# A nanobody against nucleoside 2-deoxyribosyltransferase

The surface this nanobody covers is mostly helical, with a stretch of loop alongside. It mixes leucines with small alanine and glycine residues, and carries several charged side chains. It belongs to a nucleoside 2-deoxyribosyltransferase from Actinomycetes.

The target sequence is: MVTLTICGSARHRAAIHQTGRLLGDAGFVVLTPPLHRIDELTAGQPAEAKELAWKGATFAHLNRIVKADVVFIVNPDGYLGSSTTLELGYAVALGKLVGAMMPDANELARGVLFDLVLHCKEVDLAVAELTNRLSPMAGKWPRT

The starting nanobody is: EVQLVESGGGLVQAGGSLRLSCVASGIDIGFDAMAWYRQPPGNERDWVATIHGDRTAYADSVKGRFTVSRDNAKNTLYLQMNSLEPEDTATYYCWDITEDIWGQGTLVTVSS

A model of the two together, with the target as the first chain:
């Protein structure tokens, strides 16, 4: 089974969680972003300490992209956001296979970077389709 | 199993020094933001210091006396504590902020 890193905007937090669970149930190794909790975890700390915490979360997630065979973008409405756009650029620079649920709604320059577009707005259908697409390619990923 | 294990605590005289260690296993902490907290007897946990890479931040009460550092090859976080005062008496905890994982703590007692 392949290793996937999930990316997506915090507006899709529920879909990201569900995707991670379903892909794990399908037998993938799934790496999910921790960034959604940093403000809560650093409440009451000075600004410099909060900045270091955000830097740590960001670099940890970038390292998860380094470890992945596939980066999967959870964008059921076609929205990415600035953090996900940065992660997309990093994945492309590393030669990772990039999949997305939907085409990019807002910017063609981002959308052309997706290697697989599932055209599935529902997480369970997207996971099923992704699993089907990735099974024939196991062990023969072009990103070597 | 993911663990953070602190060590190096003990009894020390005021004005003395101690070095605490926090060894991580089951995770690689090299990209993470790491912190030290302390819990004085009968009080809440207080933030002491945060580190990411070579950048650090300290609570005002410990600036100039405490130094946080790390050795990524050993997957270990350190806290060098100098010029210790009785008010530094606490259980010291290592925290991986990025993963929200705490160690079990190591007790430091500073006697007058």

Residues are numbered sequentially along each chain, not by an antibody scheme. Every structure and every effect on binding described here is computed, and none is measured.

At the start, the binder's CDR2 lies against target residues from E48 to G56, and CDR1 reaches target A53, A60 and N63. CDR3 touches target L41, A53 and A57 and forms salt bridges with target R37 and R64. The framework contributes Y37, hydrogen bonded to target Q45, and W47, resting on target Q45, P46 and A49. Each mutant is made from, and compared with, the best design so far, which we call the reference.

## The three loops along the helical face

Does a mutant with R to L at position 55, A to L at 57, I to L at 97 and T to L at 98 match, exceed or fall short of the starting design's predicted binding? It falls far short, and no reliable complex emerges. Binder R55 lies on target L52, binder A57 on target E48 and A49, and binder I97 and T98 on target A53 and A57, respectively. Four leucines may not fit these contacts, but we cannot single one out.

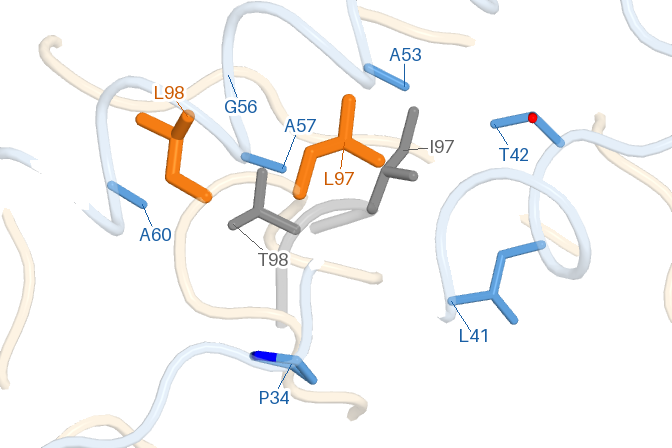
T to L at 98 and I to L at 97 near target L41, A53 and A57, with old side chains gray, new ones orange and target residues blue. The close-ups each come from a single predicted structure, whose polar contacts are dashed; some don't hold up in repeat predictions, and the text doesn't count them.

Is the combination of D to S at position 32, R to G at 55, I to P at 97 and D to N at 100 neutral for binding? No, it is predicted to help, and this mutant becomes the reference. Binder G55 only grazes target L52, but no longer puts a positive charge near target K55. Binder S32 just brushes target G56, and P97 keeps the contact with target A53, which binder A33 loses. N100 gives up the salt bridge to target R37 and lies against target H36 and L41, while binder T98 gains a hydrogen bond to the backbone of target A57. Relieving charge repulsion and stiffening CDR3 are both plausible explanations.

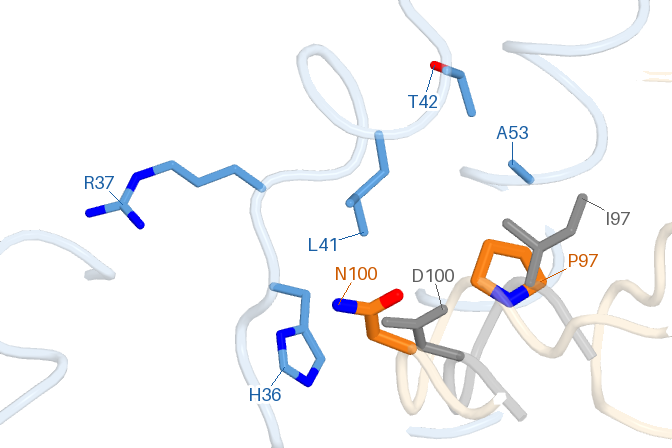
I to P at 97 and D to N at 100 beside target H36, R37, L41 and A53.

Is a mutant with F to Y at position 31, T to N at 56, A to S at 57 and P to G at 97 predicted to bind more strongly? No, it appears far weaker, with no dependable placement. In the reference, binder F31 meets target N63, and T56 skims target L52. Serine adds polarity against target E48 and A49, and glycine removes the ring resting on target A53. A looser CDR3 may be part of the cost.

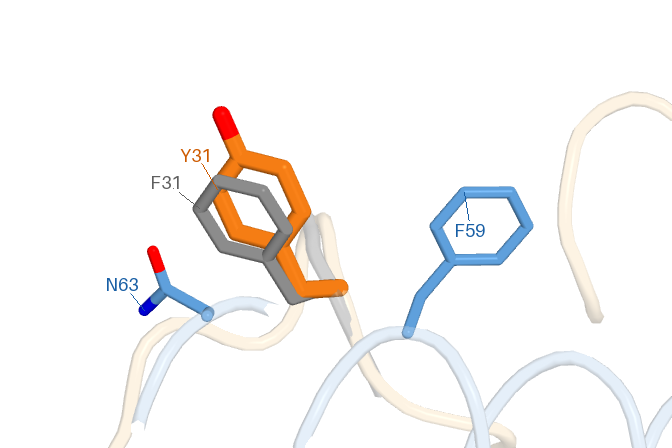
F to Y at 31 near target F59 and N63, with the mutant laid onto the reference pose.

With S to L at position 32 and N to K at 100, does predicted binding hold, rise or fall? It falls steeply, and the binder finds no settled position. Binder S32 sits at the edge of target G56, where leucine may lack room. Binder N100 lies on target H36 and L41, and a lysine there could be repelled by nearby target R37.

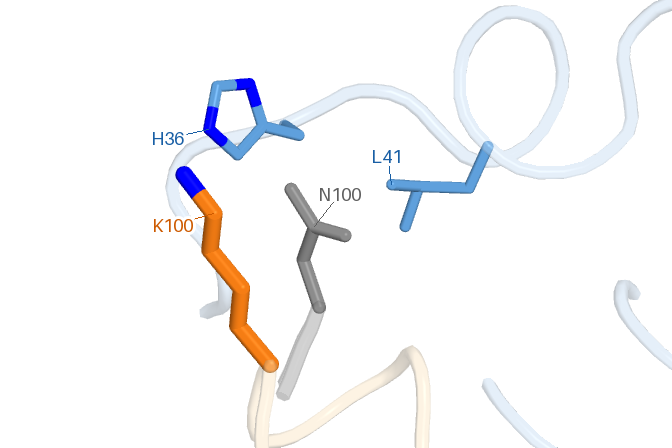
N to K at 100 beside target H36 and L41.

## Around target L52 and N63

Are T to I at position 50 and T to I at 56 harmless together? No, the predicted loss is large, and the pose becomes uncertain. Binder T50 rests against target L52, while T56 hardly reaches it. Isoleucine might seem a natural partner for leucine, but each mutation also adds bulk and removes a hydroxyl that could support the binder's own structure.

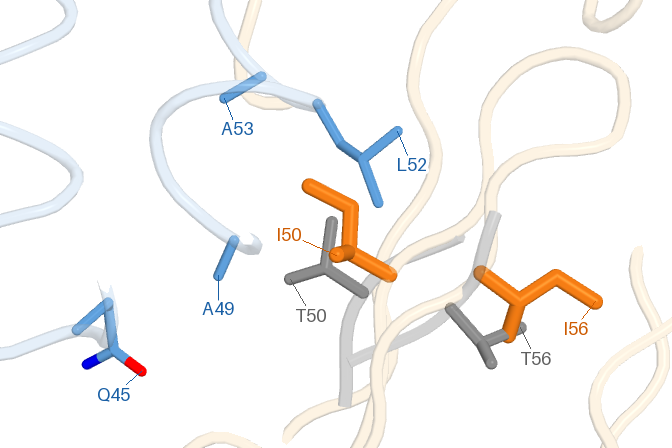
T to I at 50 and at 56 near target A49, L52 and A53.

Should we expect tighter binding from G to A at position 55? Yes, the prediction improves, and this mutant is the new reference. Glycine only grazes target L52, whereas alanine sits against it. With a single mutation the credit is clear. The added methyl group probably supplies hydrophobic contact without restoring the charge of the original arginine.

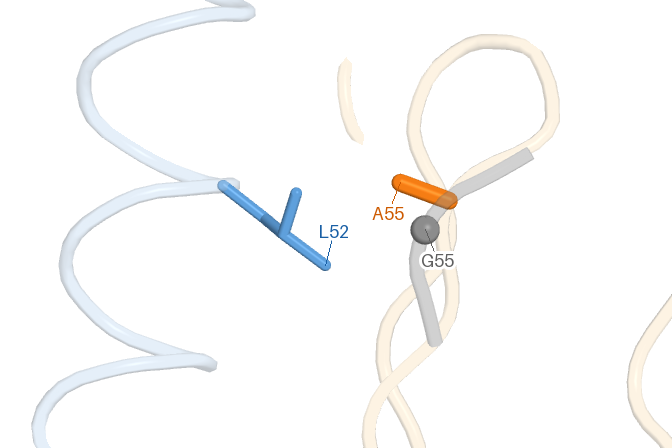
G to A at 55 next to target L52.

Does F to L at position 31 retain, exceed or fall short of the reference's predicted binding? It falls short. The binder's phenylalanine lies against target N63, but leucine makes only glancing contact with target G56 and N63. Both side chains are hydrophobic, so the ring's reach or flat shape probably matters.

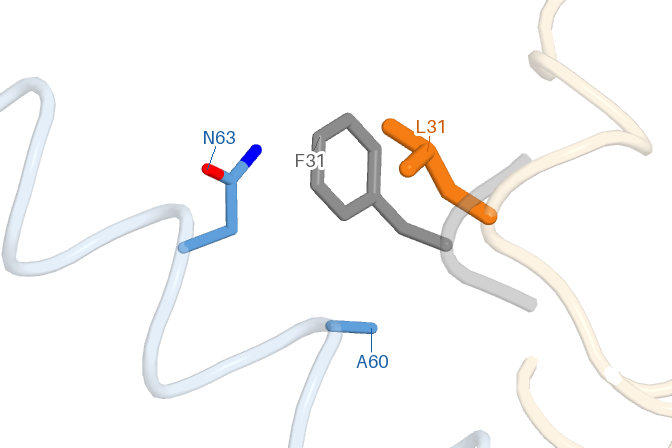
F to L at 31 near target A60 and N63.

## The target's loop and the patch from L52 to F59

Is Y to F at position 58, together with E to K at 99, a neutral change? No, it is predicted to be very damaging, leaving no convincing complex. Binder Y58 merely brushes target E48. Binder E99 by now lies on target P34 and makes a backbone hydrogen bond with target H36. Reversing its charge near target R64, its original salt bridge partner, could be costly, although the lost tyrosine hydroxyl may also count.

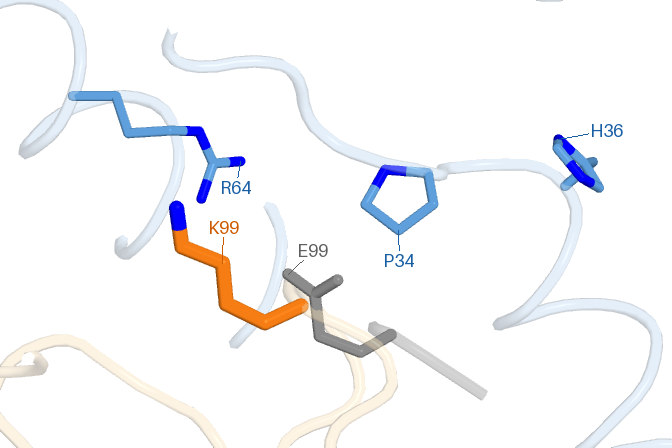
E to K at 99 among target P34, H36 and R64.

Does the mutant with H to F at position 52 and A to V at 57 bind more strongly in the model? Yes, it appears to, and it becomes the reference. Binder F52 covers the same target residues as histidine did: L52, K55, G56 and F59. Binder V57 keeps target E48 and A49 and also reaches target L52. A less polar ring and a larger aliphatic group both plausibly suit this patch, and we cannot divide the credit.

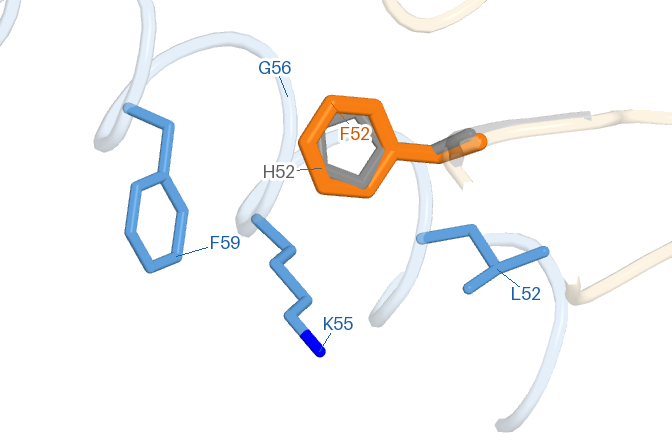
H to F at 52 against target L52, K55, G56 and F59.

Does predicted binding stay level, improve or decline with F to D at position 52 and E to D at 99? It declines sharply, and the model cannot place the binder with confidence. Aspartate at 52 might seem to complement target K55, but it also puts a charge against target L52 and F59, where burial is probably expensive. The other mutation shortens the binder residue that bonds to target H36.

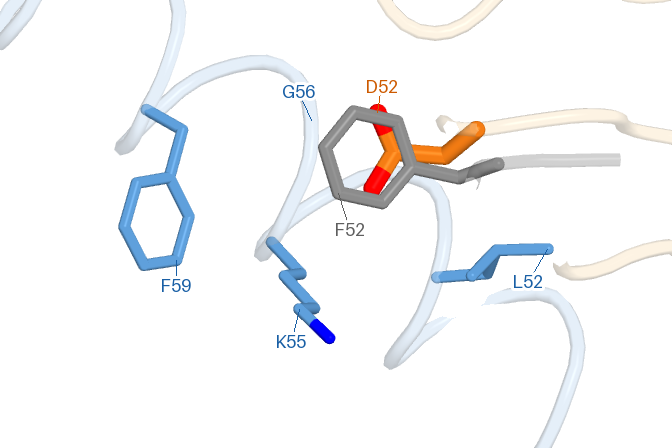
F to D at 52 facing target L52, K55, G56 and F59.

## Close quarters at target A53 and A57

Is A to Y at position 33 neutral? No, it is predicted to be strongly detrimental. Binder A33 only skims target L52, A53 and G56, and tyrosine makes fuller contact with the last two. Yet three contacts disappear elsewhere: binder V57 with target L52, binder W95 with target T42, and binder P97 with target A53. The ring seems to act as a wedge, gaining locally while lifting other residues away.

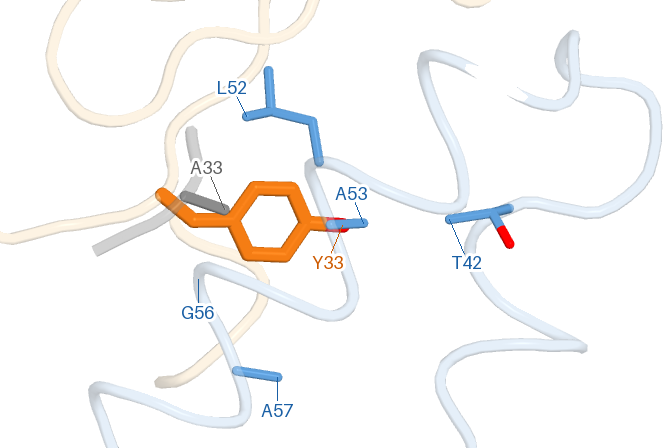
A to Y at 33 near target T42, L52, A53 and G56.

Is stronger binding predicted for F to Y at position 52, V to T at 57, E to D at 99 and N to K at 100? No, it looks much weaker, and no trustworthy pose remains. The first two mutations bring hydroxyls to the largely nonpolar contacts around target L52. The others alter the binder residues that meet target H36. Both D99 and K100 have appeared in poorly placed mutants before, but neither is tested alone.

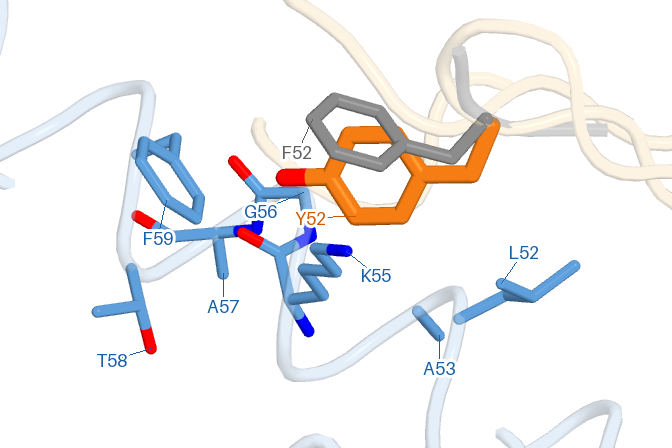
F to Y at 52 near target L52, K55, G56 and F59, with the mutant laid onto the reference pose.

Do V to A at position 57 and T to V at 98 preserve, raise or lower predicted binding? They lower it greatly. Binder A57 no longer reaches target L52. Binder V98 touches target P34 and A57, but has no hydroxyl to bond with the latter's backbone, and binder P97 leaves target A53. An earlier reference also had alanine at 57, so the lost hydrogen bond is a reasonable suspect, though both mutations may contribute.

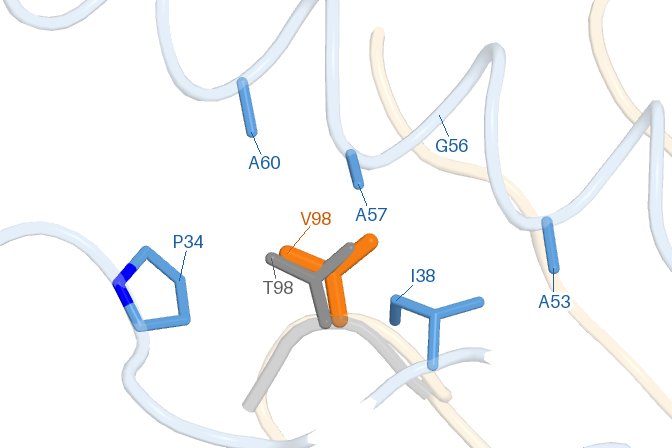
T to V at 98 near target P34, A53 and A57.

Can the binder take T to I at position 50 and I to F at 51 without effect? No, the predicted penalty is large. Binder I50 trades target L52 for target A49 and A53, while position 51 barely reaches target L52 with either side chain. Binder V57 loses target L52, and P97 loses target A53. Binder T98 picks up target P34 but forfeits its hydrogen bond. The extra bulk seems to shift the whole binder.

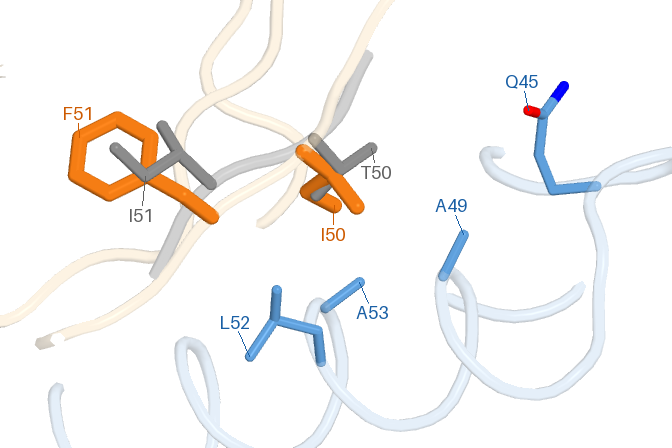
T to I at 50 and I to F at 51 beside target A49, L52 and A53.

## CDR2 and its neighbours on the helix

Is T to S at position 56 predicted to strengthen binding? No, it appears comparable, and the reference stands. Either binder residue only brushes target L52, so the missing methyl group probably has little to do at the interface.

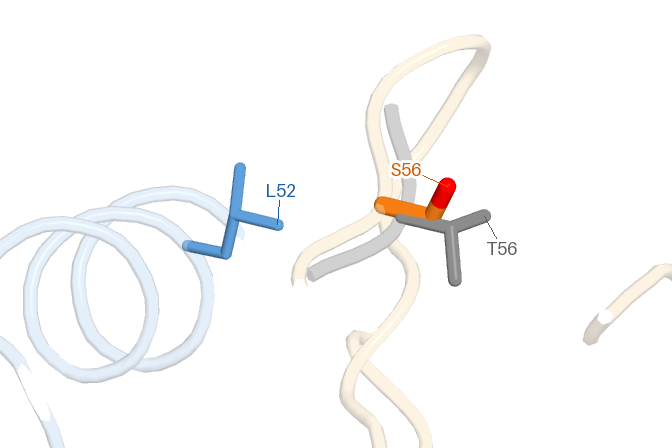
T to S at 56 near target L52.

Does a mutant with F to Y at position 31, F to Y at 52, G to A at 53 and T to V at 98 equal, beat or trail the reference in predicted binding? It trails. Binder F31 by now only grazes target G56, and Y31 has no lasting contact, nor does binder position 53 in either form. Binder Y52 loses target F59. Binder V98 again gains target P34 and gives up the hydrogen bond to target A57, which adds to our suspicion without isolating the cause.

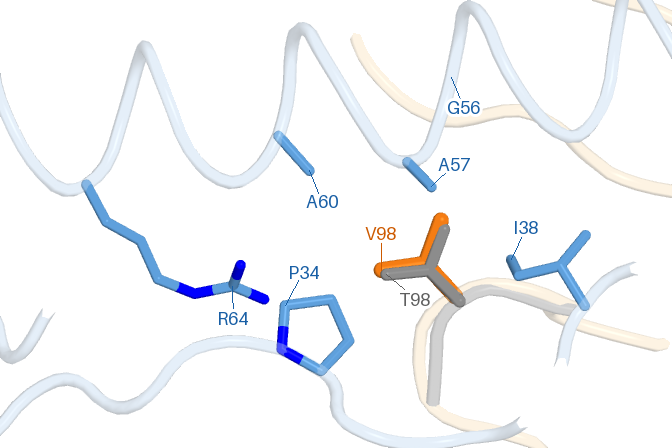
T to V at 98 near target P34, G56, A57 and A60.

Are F to V at position 52, V to P at 57, W to L at 95 and E to D at 99 neutral as a set? No, predicted binding is far poorer, with no well-defined complex. The binder loses one ring over target L52 and F59 and another over target L41 and T42. Proline may distort CDR2, and the residue beside target H36 is shortened. Any of these could matter.

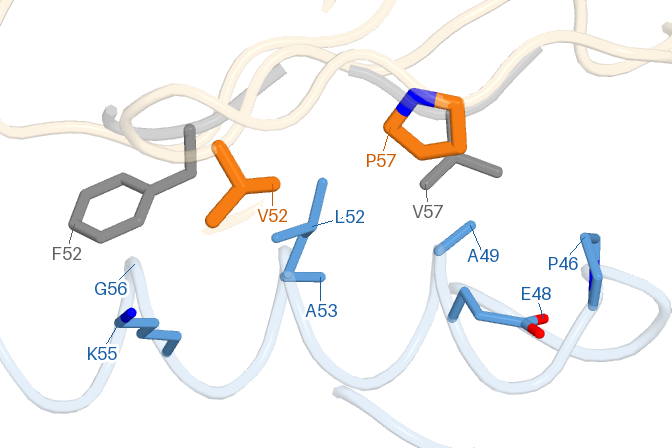
F to V at 52 and V to P at 57 near target E48, A49, L52 and G56, with the mutant laid onto the reference pose.

Would F to Q at position 52 with A to I at 55 bind more tightly in the model? No, it appears about equal, so the reference stays. Binder Q52 keeps target L52, K55 and G56 but loses target F59, and binder I55 rests on target L52 as alanine does. The larger aliphatic group may offset the lost ring, or both mutations may be mild. In this pairing, at least, position 52 need not be aromatic.

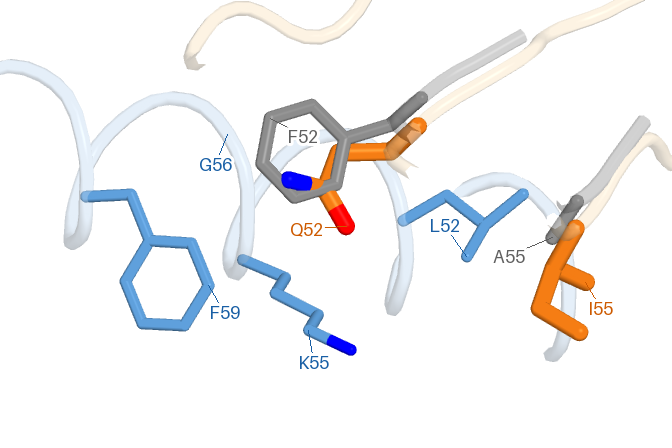
F to Q at 52 and A to I at 55 beside target L52, K55, G56 and F59.

## The whole interface

The best design is the mutant that introduced F52 and V57, carrying S32, A55, P97 and N100 forward from earlier references. Its predicted binding is far better than that of the start, although the modelled interface is only moderately confident.

Its sequence is: EVQLVESGGGLVQAGGSLRLSCVASGIDIGFSAMAWYRQPPGNERDWVATIFGDATVYADSVKGRFTVSRDNAKNTLYLQMNSLEPEDTATYYCWDPTENIWGQGTLVTVSS

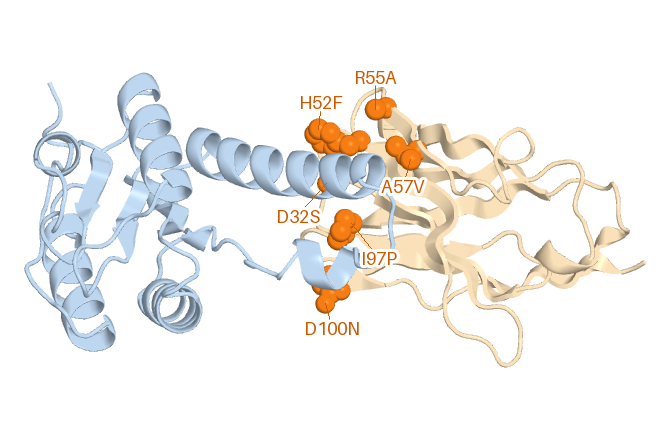
The final complex, with the target pale blue, the binder pale orange and side chains that differ from the start as orange spheres.

What does this target want from a binder? The predictions favor close, uncharged packing around target L52, supplied by binder T50, F52, A55 and V57. Alanine at 55 does better than glycine, and glutamine at 52 with isoleucine at 55 is a comparable alternative. In CDR3, they favor W95 over target L41 and T42, P97 on target A53, and the T98 hydroxyl bonded to the backbone of target A57, with E99 and N100 beside target H36. Framework Y37 and W47 hold the region around target Q45, though neither is varied here.

The predictions argue against a bulky ring at binder position 33 and against leucine in place of F31. They also disfavor mutants with isoleucine at 50, aspartate at 52, valine at 98 or lysine at 99 or 100, though these appear only alongside other mutations. Above all, they favor modest additions that reach the helix while leaving neighbouring contacts in place.